Q: What surface of the target does the binder cover?

A: A patch of helices and loops on a DUF385 domain-containing protein from a Candidatus Lokiarchaeota archaeon, where hydrophobic side chains lie among charged ones.

Q: Here is the target: MEKKRRTPLEYRRYEDEIIIFAARGENATWVKNMRAYPKDVEATIGFHTFKPRIEFISEVGQKLKIIKWYIATYAKAARMLFGWDLENDDLETSNFEKLVNLLTMVLLHED

And the starting nanobody: QVQLVESGGGPVEAGGSLRLSCAASGRTSSIAYLAWFRQAPGKEREFLSVLTWKDGTTSIADSVKGRFTMSRDPAKITVYLQMNGLKPEDTAVYYCAARAKGQVGMPELAEFYDDWGQGTQVTVSS

How should I read the comparisons?

A: All structures and outcomes here are computed, not measured. Each mutant is compared with the reference, the best design so far. Numbering is sequential along each chain, not an antibody scheme, and every swap is in the binder.

Q: What does D114L do? In CDR3, D114 forms a salt bridge with target K98.

A: It is inferior by the score, and no reliable pose emerges. Leucine cannot pair with lysine's charge, which probably matters.

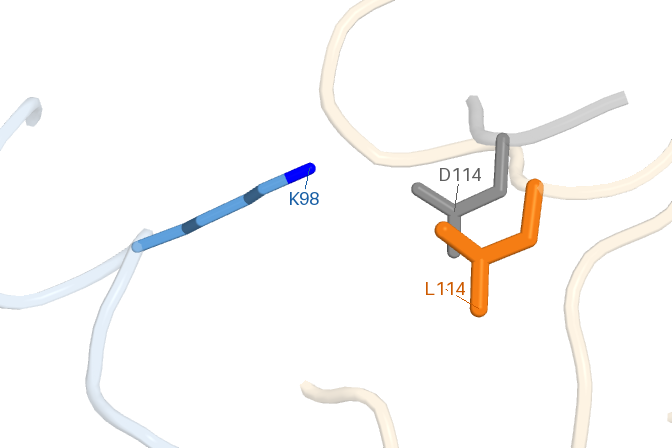
D114L beside target K98, with the old side chain gray, the new one orange and target residues blue. Throughout, dashed lines are the polar contacts of just the one model drawn; the text follows the consensus of the predictions, so the two can differ.

Q: And M106F+D114N? M106, also in CDR3, rests against target A23, F82, L102 and L103, while D114 pairs with K98.

A: This is predicted to diminish binding sharply, and the pose is uncertain. A rigid ring may fit poorly and asparagine lacks the charge, but their effects cannot be separated.

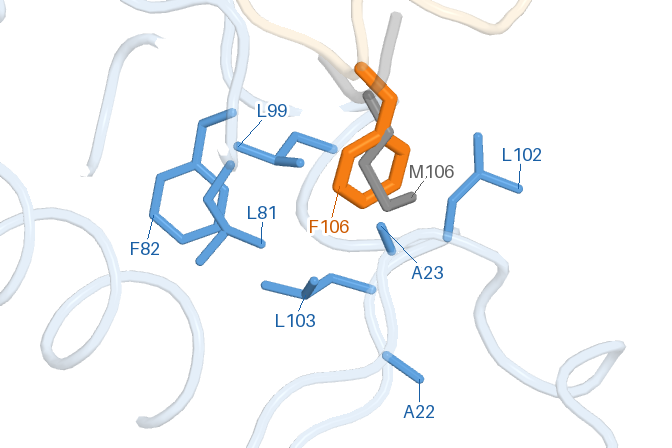
M106F among target A23, F82, L102 and L103.

Q: G105 in CDR3 makes a backbone hydrogen bond with target F82. What about G105M?

A: The mutant is far inferior by the score, with no dependable placement. With the backbones so close, there may be little room for a side chain.

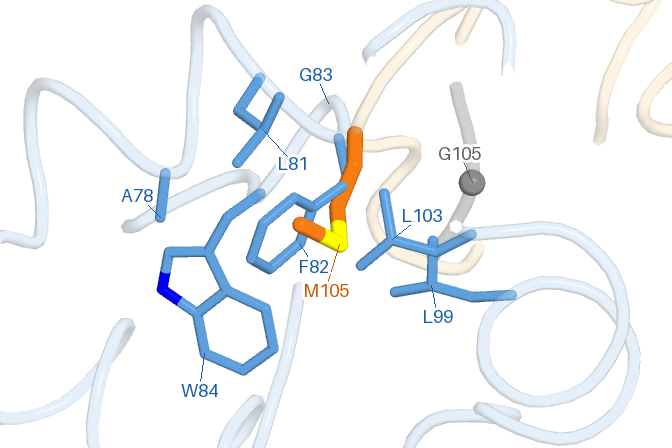
G105M laid onto the earlier pose, near target F82, G83 and W84.

Q: V104T? This CDR3 valine nestles among target F82, W84, D89, F96 and L99, and bonds backbone to backbone with N95.

A: Predicted binding falls steeply, and the pose is unresolved. Threonine is similar in shape, but its hydroxyl probably suits this largely hydrophobic pocket badly.

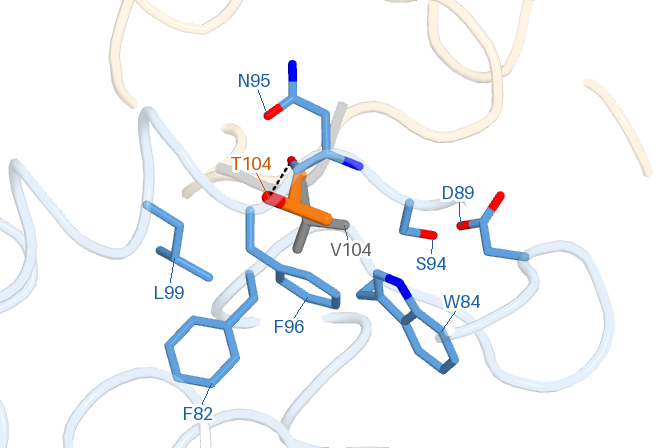
V104T amid target F82, W84, F96 and L99.

Q: T52 in CDR2 only grazes target R79. How does T52R fare?

A: It is superior by the score and becomes the reference. R52 forms salt bridges with target D85 and E87, a likely source of the gain. Binder G102 also adds a backbone bond to N88, and M106 now meets M80 and L81.

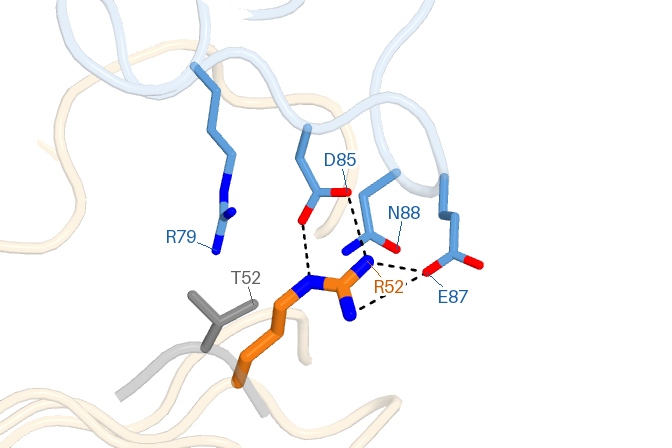
T52R with target R79, D85, E87 and N88.

Q: What about Y33F+P107L? Y33 in CDR1 now hydrogen-bonds to target D85, and P107 in CDR3 brushes G83.

A: The pair is predicted to diminish binding. F33 lies against G83, while L107 contacts M80 and G83 and bonds to L81's backbone. The pose shifts, and the salt bridge to E87 passes from binder R52 to K54. That rearrangement may outweigh the added packing.

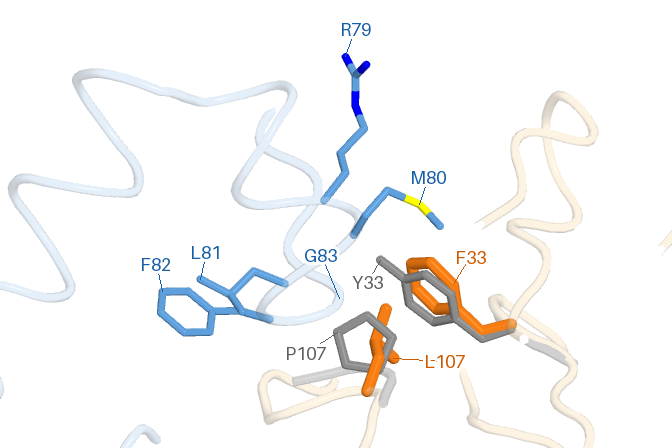
Y33F+P107L near target M80, L81 and G83, with the old binder laid onto the new pose.

Q: And Y33N, at that same tyrosine bonded to target D85?

A: This swap is predicted to boost binding, so it joins T52R in the reference. N33 has no lasting target contact, leaving the gain unexplained, though the tyrosine's bond appears dispensable.

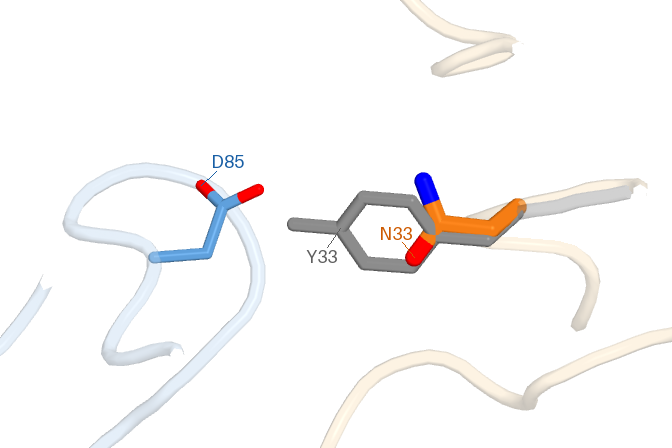
Y33N near target D85.

Q: G105S+M106L? G105 bonds to target F82's backbone, and M106 leans on M80, L81 and F82.

A: By the score, it is greatly inferior. S105 keeps the bond, but the pose moves and L106 sits against A23, L99, L102 and L103. The links from binder R52 to E87 and G102 to N88 disappear, plausibly outweighing a new salt bridge from binder E108 to R24. Either swap could be responsible.

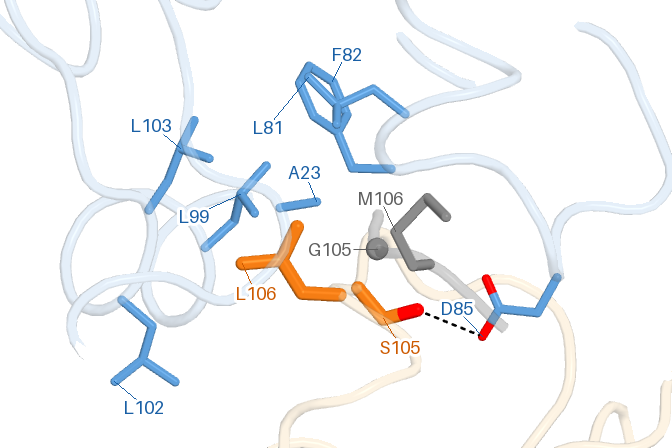
G105S+M106L with target A23, F82, L99, L102 and L103.

Q: Y113 in CDR3 hardly reaches target K98. What happens with Y113M?

A: It is predicted to diminish binding greatly. M113 makes a hydrogen bond to K98 through its backbone, so the contacts do not account for the loss.

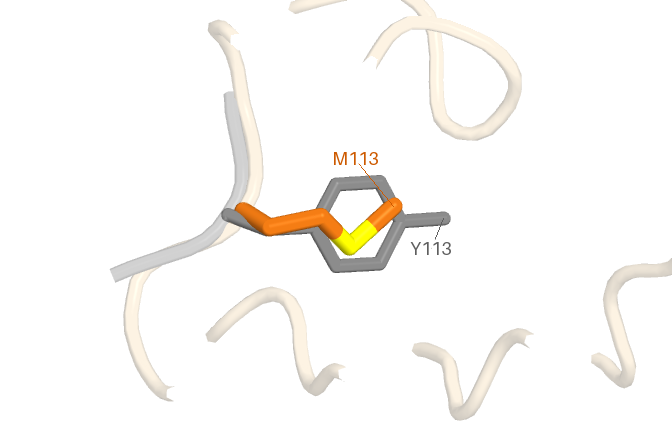
Y113M, with no target residue close enough to draw.

Q: And R99Q+Y113M? Binder R99 in CDR3 has no stable target contact, and Y113 just skims K98.

A: Together they are superior by the score, and both enter the reference. M113 again bonds to K98, Q99 has no steady partner, and binder A32 now touches N88. Since Y113M alone does badly, R99Q makes the difference in this pairing, perhaps by altering how CDR3 sits. Its effect alone is unknown.

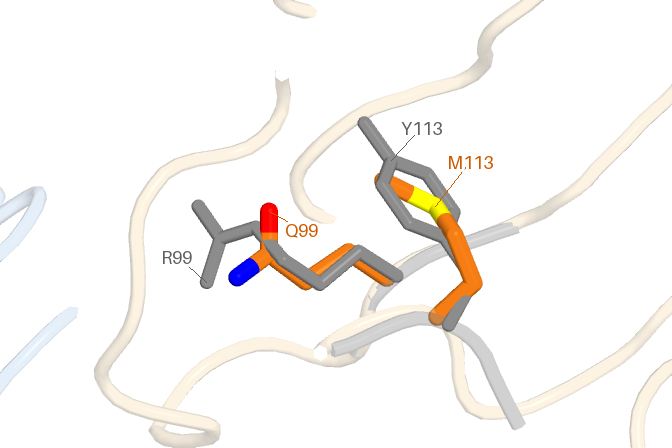
R99Q+Y113M, with no target residue near enough to show.

Q: What of G105D, at the glycine bonded to target F82's backbone?

A: It comes out far inferior by the score, without a trustworthy pose. Aspartate, like methionine, may simply crowd this close approach.

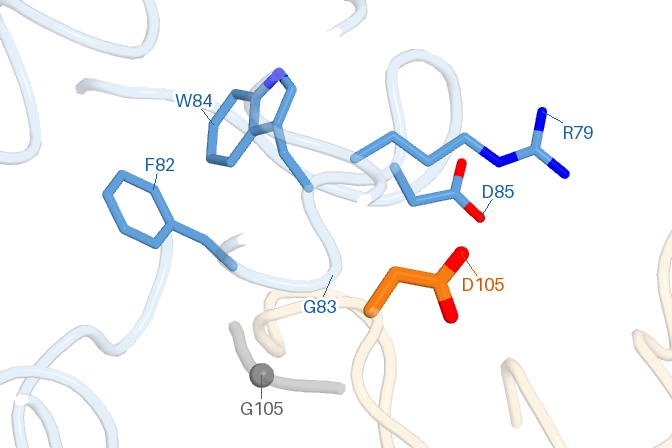
G105D laid onto the earlier pose, beside target F82, G83, W84 and D85.

Q: G102 in CDR3 uses its backbone to bond with target N88, D89 and N95. What does G102L do?

A: The swap is predicted to diminish binding severely. Of those bonds only the one to N95 survives, and binder A32 loses N88. Glycine's small size and flexibility probably let the loops meet closely.

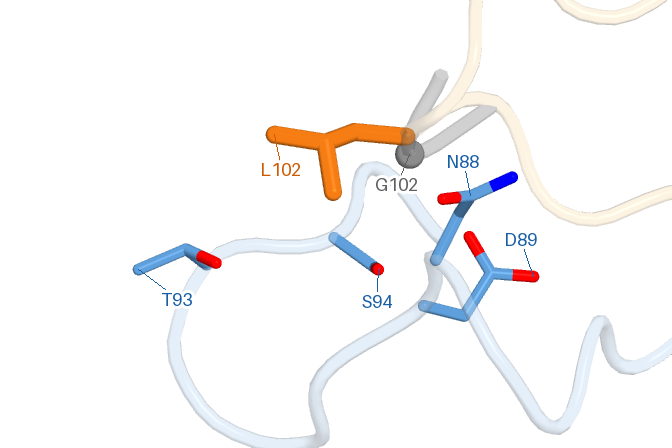
G102L near target N88, D89, T93 and S94.

Q: R52F, where the arginine pairs with target D85 and E87?

A: The score rates it much inferior. F52 lies against R79 and M80, the pose shifts, and binder G102 loses its bond to N88. Despite a salt bridge from binder D55 to R79, the result suggests the acidic loop needs a positive partner.

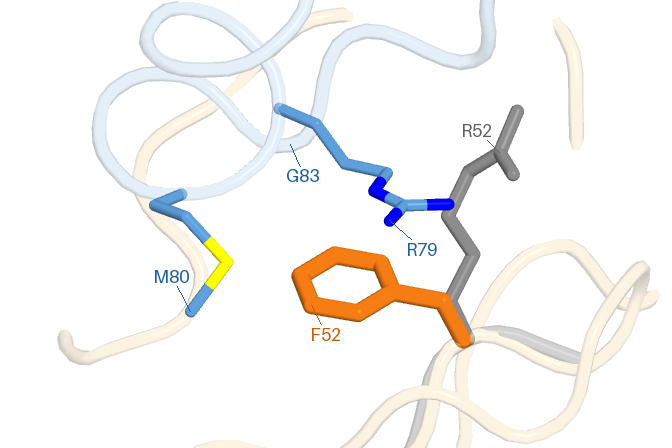
R52F by target R79, M80 and G83, with the old binder laid onto the new pose.

Q: A32I+G105A? A32 in CDR1 touches target N88, and G105 bonds to F82's backbone.

A: Predicted binding drops heavily, and no pose is convincing. Even a methyl at 105 may be too much, though the bulkier I32 could share the blame.

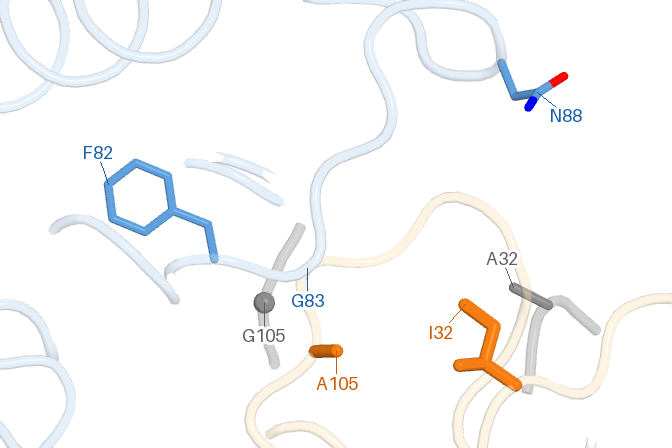
A32I+G105A with target F82, G83 and N88.

Q: F112 in CDR3 covers target K98, L99 and L102. How does F112L compare?

A: It is markedly inferior by the score. L112 keeps K98 and L102 but misses L99. Some contacts form elsewhere, while binder A32 and K101 lose N88 and K54 loses E87. The broad ring likely fills this helical surface better.

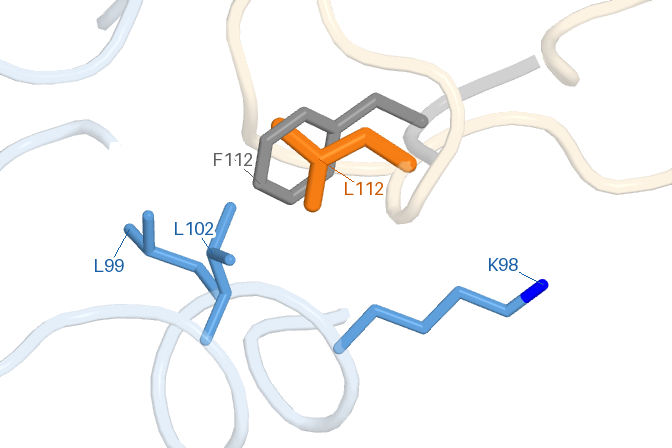
F112L against target K98, L99 and L102.

Q: And A32G, at the alanine resting on target N88?

A: The score is essentially unchanged, and the reference stays. G32 scarcely reaches N88, binder L109 picks up R24, and Q103 loses K98. The methyl seems to contribute little.

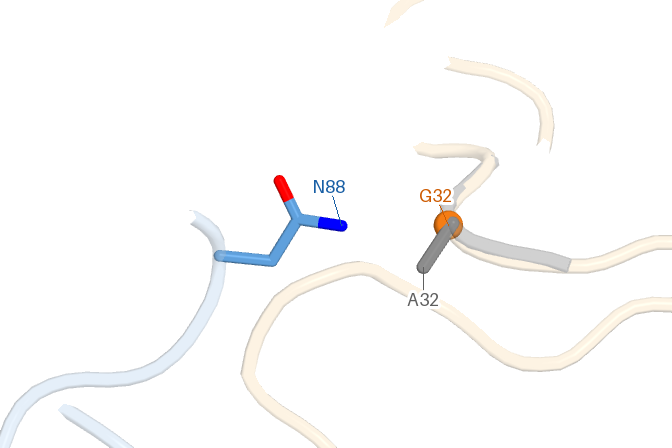
A32G beside target N88.

Q: Which design is best overall?

A: The one carrying Y33N+T52R+R99Q+Y113M, far superior to the start by the score and with a confidently predicted interface.

Its sequence: QVQLVESGGGPVEAGGSLRLSCAASGRTSSIANLAWFRQAPGKEREFLSVLRWKDGTTSIADSVKGRFTMSRDPAKITVYLQMNGLKPEDTAVYYCAAQAKGQVGMPELAEFMDDWGQGTQVTVSS

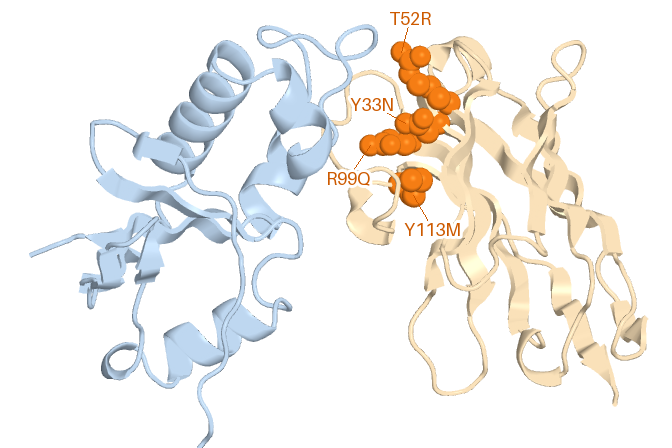
The whole complex, target pale blue and binder pale orange, with side chains that differ from the start as orange spheres.

Q: So what does this target want from a binder?

A: The predictions favor a CDR3 that lies close, with glycines at 102 and 105 bonding backbone to backbone with target N88, N95 and F82. They favor hydrophobic V104 against W84 and F96, and aromatic F112 over K98, L99 and L102. M106 covers L81 and F82, though it is never swapped alone. On either side, opposite charges pair up: binder R52 with D85 and E87, and binder D114 with K98.

Asparagine is preferred to tyrosine at 33, and M113 is favored only alongside Q99. The changes to avoid are added bulk at either glycine, a polar group at 104, a smaller side chain at 112, and loss of charge at 52 or 114.